User: The target is a PIN domain nuclease from Rathayibacter sp. VKM Ac-2759: MLVDTDVFSHLFIRSPSAATDLDAQWRLTLRGRRAIISFQTRTEVLQGAVAAGWGQTRYVRVRSILDETPTIGVDNAVIDAHAQLFAECRRSGHPLQSKLHTGDRWVAACAIPKDVPILAVDRIYQNAPRLELATNWSTTNDV

The starting design is a 65-residue minibinder: MKQNFTEEQKKIFKKLIKKALKELKEEGIDVTGSKIFLFYDPDENELEVVVFTPYFIPHFLKYKQ

The two are predicted to dock like this:
């Protein structure tokens, strides 16, 4: 299961609060599953740490956590998925076509060739072509 | 893992590791293949144990000295 930057930062970096309903839902979804991240998520986490001027202790901590997290790098399959996702989002009017969301498009592009669902809070991934969401089940109680 | 910890800090880490593993066991989490990380934040004067479980999220315990 691929986790986006917001989920990863909350659960793997910032020591989540045990009391929130959102933490309980994510814990249930991730129970018994290996969490993976994209290279884009690793970049965003390191970028945030460097920009904030974190001291060596906090930086070493975040590096240690990232190094233990399975990470999808860039290869031709990811590059092709990124290009195809862009074109399909442009045709459908999906926000992942925007330059403002290039990073989110890279996250999605990592998931597509591996055929893994994305666990995310960001609504940008909703209804995106080729994506399966782990946190956004549209099915509710029978009506 | 850096071995710059004081003897008092080592004692605290030992207790935190034991507590973290007990809490994971009580939750029914398989700890096989887990890795244990020990951190000291001198700015907060805080010790932290992180248990990285392969098939779940990390488990965190902190102790402020």
């Amino acid at each position: 299961m691929l986790v986006d930057t917001d989920v990863f930062s909350h659960l793997f970096i910032r020591s989540p609060s045990a009391a929130t309903d959102l933490d309980a839902q994510w814990r249930l979804t991730l129970r018994g599953r290996r969490a993976i991240i994209s290279f884009q998520t690793r970049t965003e986490v390191l970028q945030g740490a460097v920009a904030a001027g974190w001291g060596q202790t906090r930086y070493v901590r975040v590096r240690s956590i990232l190094d233990e997290t399975p990470t999808i790098g860039v290869d031709n399959a990811v590059i092709d998925a990124h290009a195809q996702l862009f074109a399909e989002c442009r045709r459908s009017g999906h926000p992942l076509q925007s330059k403002l969301h290039t990073g989110d498009r890279w996250v999605a592009a990592c998931a597509i060739p591996k055929d893994v669902p994305i666990l995310a809070v960001d609504r940008i991934y909703q209804n995106a072509p080729r994506l399966e969401l782990a946190t956004n089940w549209s099915t509710t109680n029978d009506v | 893992m850096k071995q710059n910890f004081t003897e008092e800090q080592k004692k605290i880490f030992k207790k935190l590791i034991k507590k973290a593993l007990k809490e994971l066991k009580e939750e029914g989490i398989d700890v096989t293949g887990s890795k244990i990380f020990l951190f000291y934040d001198p700015d907060e004067n805080e010790l932290e144990v992180v248990v990285f479980t392969p098939y779940f999220i990390p488990h965190f315990l902190k102790y402020k000295q």

Where do they meet?

Reply: The target offers a hydrophobic patch around Leu11, Phe12 and Leu30, flanked by Ser15, Pro16 and an arginine-rich loop from Arg31 to Arg34. A helix bearing Arg61, Ser64 and Glu68 extends the site. All structures and outcomes here are computed, with no experimental support. Each candidate is built on and compared with the template, the best design so far.

User: What happens with K15E, F39L and I57L?

Reply: Binder Lys15 has no steady partner, Phe39 lies against target Arg61 and Ser64, and Ile57 nestles among target Leu11, Phe12, Arg27 and Leu30. This candidate is a far poorer predicted binder. No reliable complex emerges, so contacts cannot show which swap is responsible.

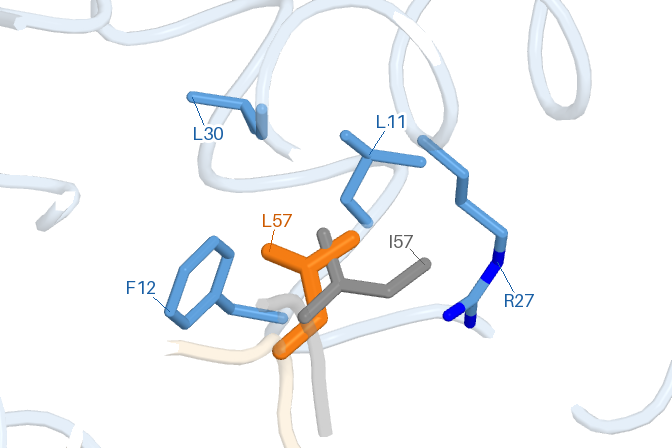
I57L, with the old side chain gray, the new one orange, and target Leu11, Phe12, Arg27 and Leu30 blue. In every panel, a dashed line is a polar contact in that particular model; the text goes by what most predictions agree on, which may be fewer bonds.

User: And F37N, P54K and P58A?

Reply: Binder Phe37 rests on target Ser64 and Glu68, Pro54 grazes target Arg33 and Arg34, and Pro58 meets target Phe12. The swaps are expected to reduce affinity sharply. The binder's placement becomes uncertain. Losing the prolines may loosen its loop, and lysine may repel the arginines.

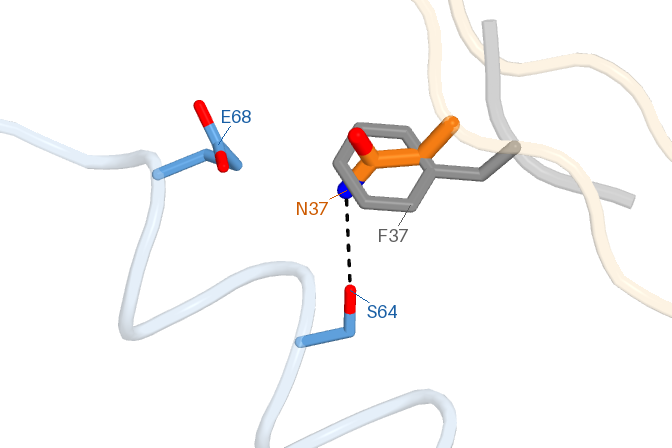
F37N beside target Ser64 and Glu68.

User: What about F39L alone?

Reply: Phe39, on the binder's first strand, covers target Arg61 and Ser64. Leucine is predicted to be severely damaging, leaving no trustworthy pose. A flat ring probably lies along arginine better than a branched chain does. This swap could by itself account for the first candidate's result.

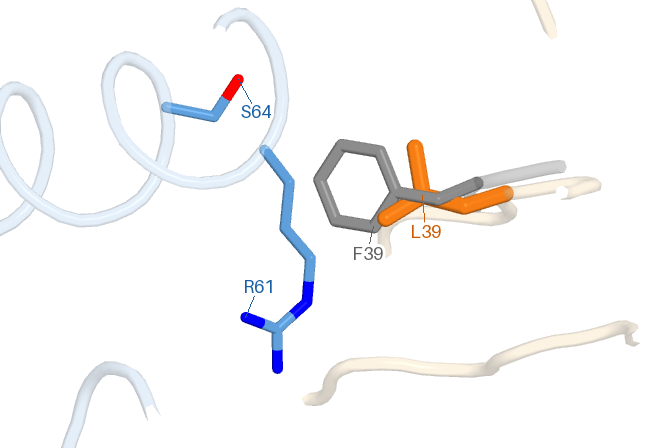
F39L beside target Arg61 and Ser64.

User: What does E48G do?

Reply: Glu48, on the binder's second strand, forms a salt bridge with target Arg61. Glycine gives a much poorer predicted binder that cannot be placed with confidence. Losing the charge pair is a likely cause, though glycine may also destabilize the strand.

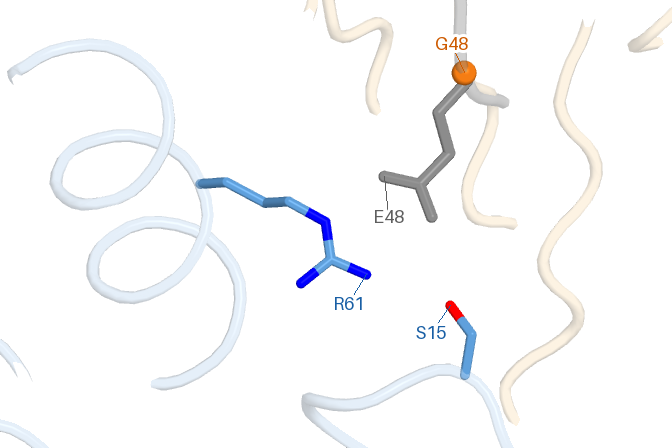
E48G overlaid on the template's pose, with target Ser15 and Arg61.

User: How about F39Y, Y40F and F60M?

Reply: Binder Phe39 contacts target Arg61 and Ser64, Tyr40 brushes target Thr57, and Phe60, on the third strand, sits against target Phe12, Ser15 and Pro16. Together the swaps are predicted to be very damaging, with no dependable complex. The added hydroxyl at 39 or the missing ring at 60 could be responsible.

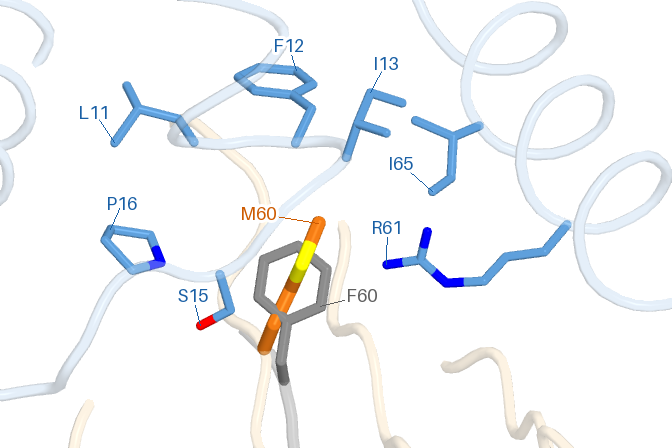
F60M with target residues including Phe12, Ser15 and Pro16.

User: What comes of F56G?

Reply: Phe56, in a binder loop, leans on target Arg27 and Arg31. Glycine is predicted to be tolerated, with little net change, and the template stays. Gly56 makes a backbone-to-backbone hydrogen bond with target Arg33, and binder Asp41 and Glu44 gain salt bridges to target Arg58. However, binder Tyr55 loses its backbone bonds to target Gly32 and Arg33, and binder Ile29 leaves target Arg31. The gains and losses plausibly cancel.

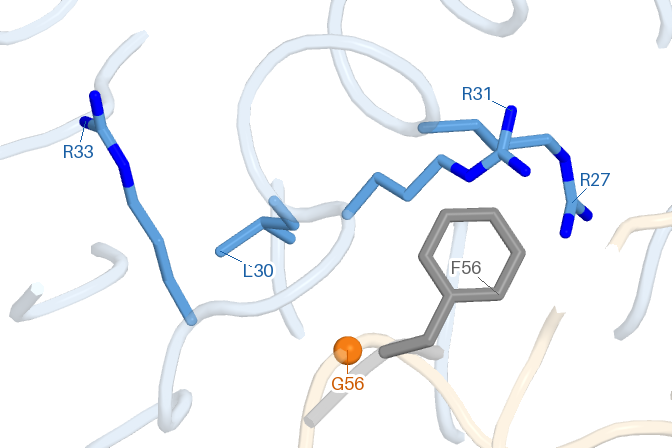
F56G with target Arg27, Leu30, Arg31 and Arg33.

User: And F39S, F56M and I57V?

Reply: Binder Phe39 faces target Arg61 and Ser64, Phe56 meets target Arg27 and Arg31, and Ile57 occupies the hydrophobic patch. This set is expected to reduce affinity greatly. No convincing pose remains, perhaps because all three side chains shrink and cover less surface.

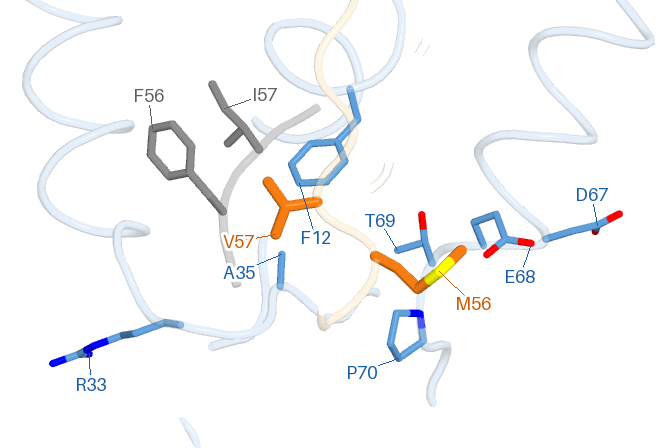
F56M and I57V overlaid on the template's pose, with target residues including Phe12, Arg33 and Glu68.

User: What about F39L, P54W and F60I?

Reply: Binder Phe39 lies on the target's Arg61 helix, Pro54 skims its arginine-rich loop, and Phe60 touches its Phe12, Ser15 and Pro16. The result is a far poorer predicted binder, with no settled placement. F39L alone does as much, so this says little about the other swaps.

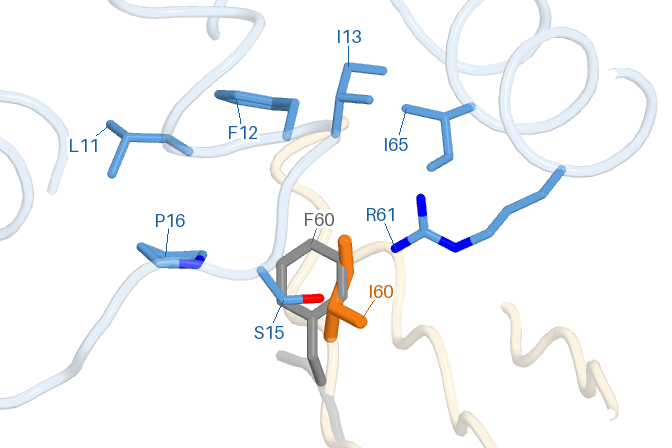
F60I overlaid on the template's pose, with target residues including Phe12, Ser15 and Pro16.

User: How does F37L fare?

Reply: Phe37, on the binder's first strand, contacts target Ser64 and Glu68. Leucine is predicted to be advantageous, and this candidate becomes the template. Leu37 keeps both contacts and adds target Ile65, suggesting that a branched aliphatic chain fits this part of the helix better. Binder Met1 also reaches target Gln56, while binder Lys35 loses its salt bridge to target Glu68.

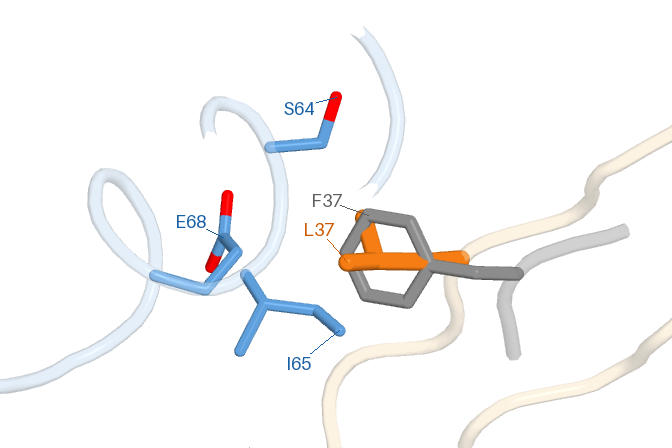
F37L with target Ser64, Ile65 and Glu68.

User: And H59F?

Reply: His59, on the binder's third strand, has no consistent contact with the target. The swap is expected to reduce affinity, so it is left behind. Phe59 finds no steady partner either, and binder Met1 gains a contact with target Val60. The contacts do not explain the decline.

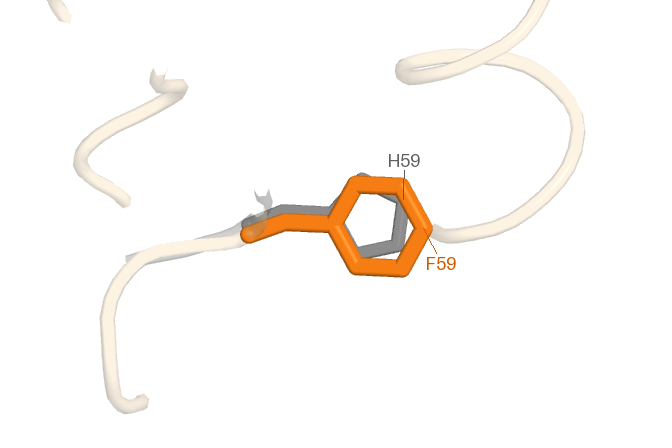
H59F, with no target residue near enough to draw.

User: What happens with K25R, F52Y and F56G?

Reply: Binder Lys25 has no steady partner. In this template, Phe52 on the second strand touches target Ile65 and Glu68, and Phe56 touches target Arg27, Leu30 and Arg31. The candidate is a better predicted binder, and all three swaps join Leu37 in the template.

Tyr52 lies against target Phe12, Glu68 and Thr69 and hydrogen-bonds to Thr69. Gly56 makes backbone hydrogen bonds with target Leu30 and Arg33, while Arg25 stays unengaged. Binder Met1 and Lys35 gain contacts with target Val60 and Glu68, respectively. Binder Tyr55 again loses its backbone bonds, and Ile29 its contact. Since F56G alone is neutral on the starting design, the tyrosine hydroxyl is a plausible contributor, but no candidate isolates it.

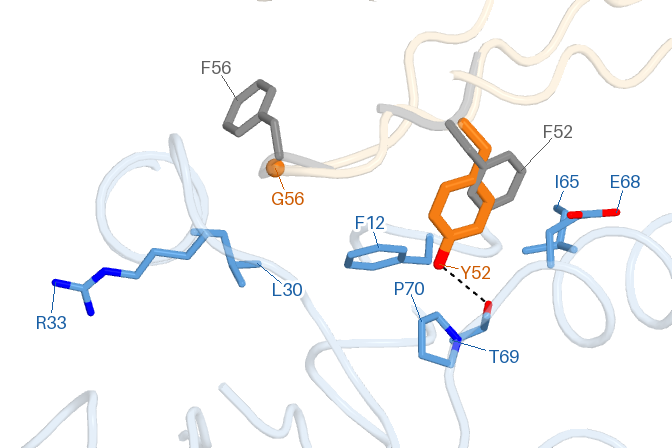
F52Y and F56G with target residues including Phe12, Leu30, Arg33, Glu68 and Thr69.

User: How about Y55F, F60G and K62A?

Reply: Binder Tyr55 lies along target Gly32, Arg33 and Arg34, Phe60 covers target Phe12, Ser15 and Pro16, and Lys62 grazes target Ser15. The combination is predicted to be highly damaging and yields no reliable pose. Removing the side chain at 60 may leave a gap, though the other swaps could contribute.

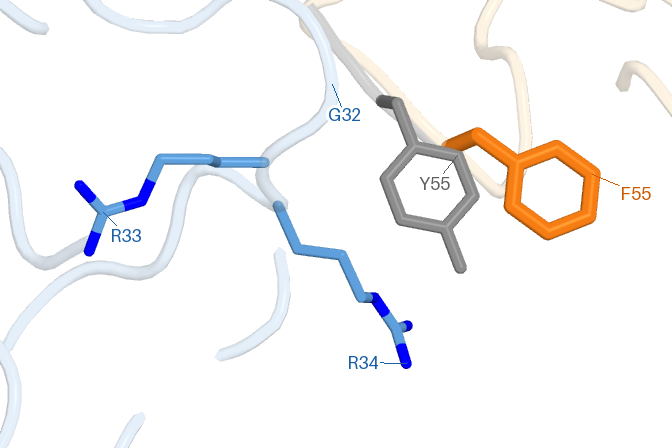
Y55F with target Gly32, Arg33 and Arg34.

User: What does E27Y do?

Reply: Glu27, in the binder's helix, has a backbone hydrogen bond with target Arg31. Tyrosine makes this a poorer predicted binder. The bond disappears, and Tyr27 only brushes that arginine. An acidic residue probably suits this positively charged loop better than a bulky neutral ring.

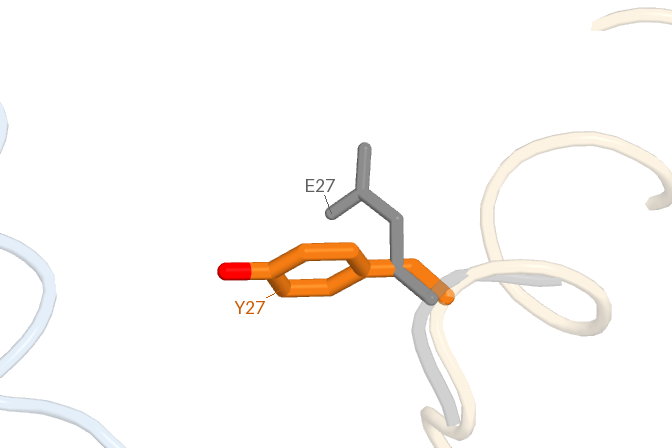
E27Y, with no target residue within drawing distance.

User: And F60V?

Reply: Binder Phe60 spans target Phe12, Ser15 and Pro16. Valine is expected to reduce affinity steeply. It makes only glancing contact with Ser15, and binder Tyr55 loses target Arg34, although binder Glu48 now rests against target Arg61. Valine seems too short to reach across the patch.

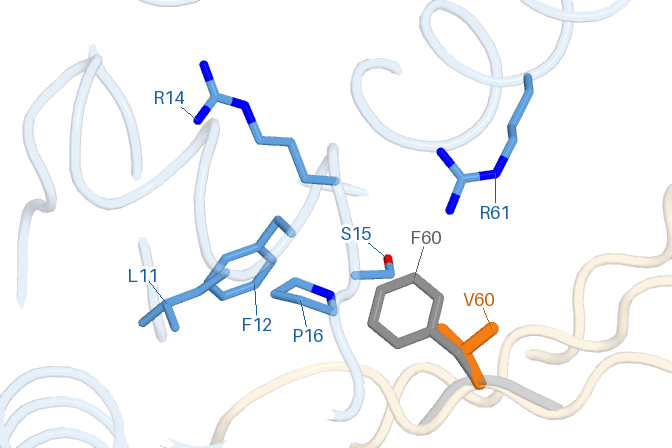
F60V with target residues including Phe12, Ser15, Pro16 and Arg61.

User: What about F60I alone?

Reply: It replaces the same ring over target Phe12, Ser15 and Pro16. This too is a much poorer predicted binder. Ile60 retains only Pro16, while binder Glu48 settles against target Arg61 and Met1 leaves target Val60. Both branched replacements lose target Phe12, suggesting that hydrophobicity cannot substitute for the ring's reach and shape.

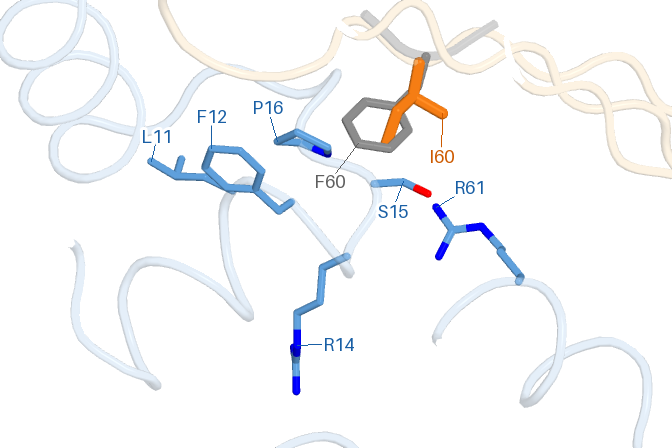
F60I with target residues including Phe12, Ser15, Pro16 and Arg61.

User: How do Y52H, P54A and F60W fare?

Reply: Binder Tyr52 contacts target Phe12 and Glu68 and bonds to Thr69, Pro54 skims target Arg33 and Arg34, and Phe60 meets target Phe12, Ser15 and Pro16. These swaps are predicted to be severely damaging, with no credible complex. Tryptophan may be too large, or histidine too short to replace tyrosine, but their effects cannot be separated.

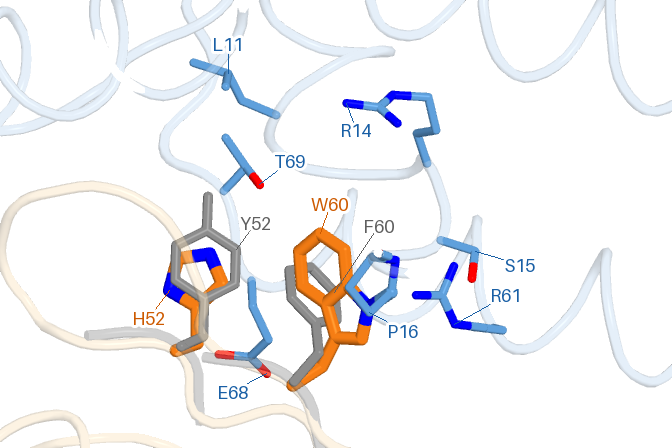
F60W and Y52H with target residues including Ser15, Pro16, Glu68 and Thr69.

User: Which design is best overall?

Reply: The template carrying K25R, F37L, F52Y and F56G is a far better predicted binder than the start, with a confidently modelled interface. Its sequence is: MKQNFTEEQKKIFKKLIKKALKELREEGIDVTGSKILLFYDPDENELEVVVYTPYGIPHFLKYKQ

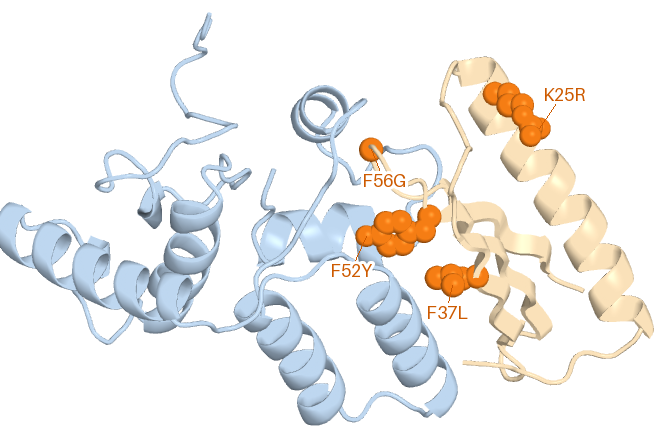
The final complex, with the target pale blue, the binder pale orange, and side chains that differ from the start as orange spheres.

User: What does this target want from a binder?

Reply: Along the target's Arg61 helix, the predictions favor binder Leu37 reaching target Ile65, with the Phe39 ring and acidic Glu48 both engaging that arginine. Around target Phe12, they favor phenylalanine at binder position 60. Binder Ile57 and Pro58 add hydrophobic contact there, though neither is changed alone. Binder Tyr52, bonding to target Thr69, and Gly56, pairing with the arginine-rich loop's backbone, are favored as part of a combination. Binder Tyr55 lies along that loop, and Glu27 is preferred to tyrosine beside it.

The predictions argue against leucine at binder position 39, valine or isoleucine at 60, glycine at 48 and, for unclear reasons, phenylalanine at 59. Each ring needs its own judgment: trading phenylalanine for leucine is expected to enhance affinity at 37 and reduce it sharply at 39.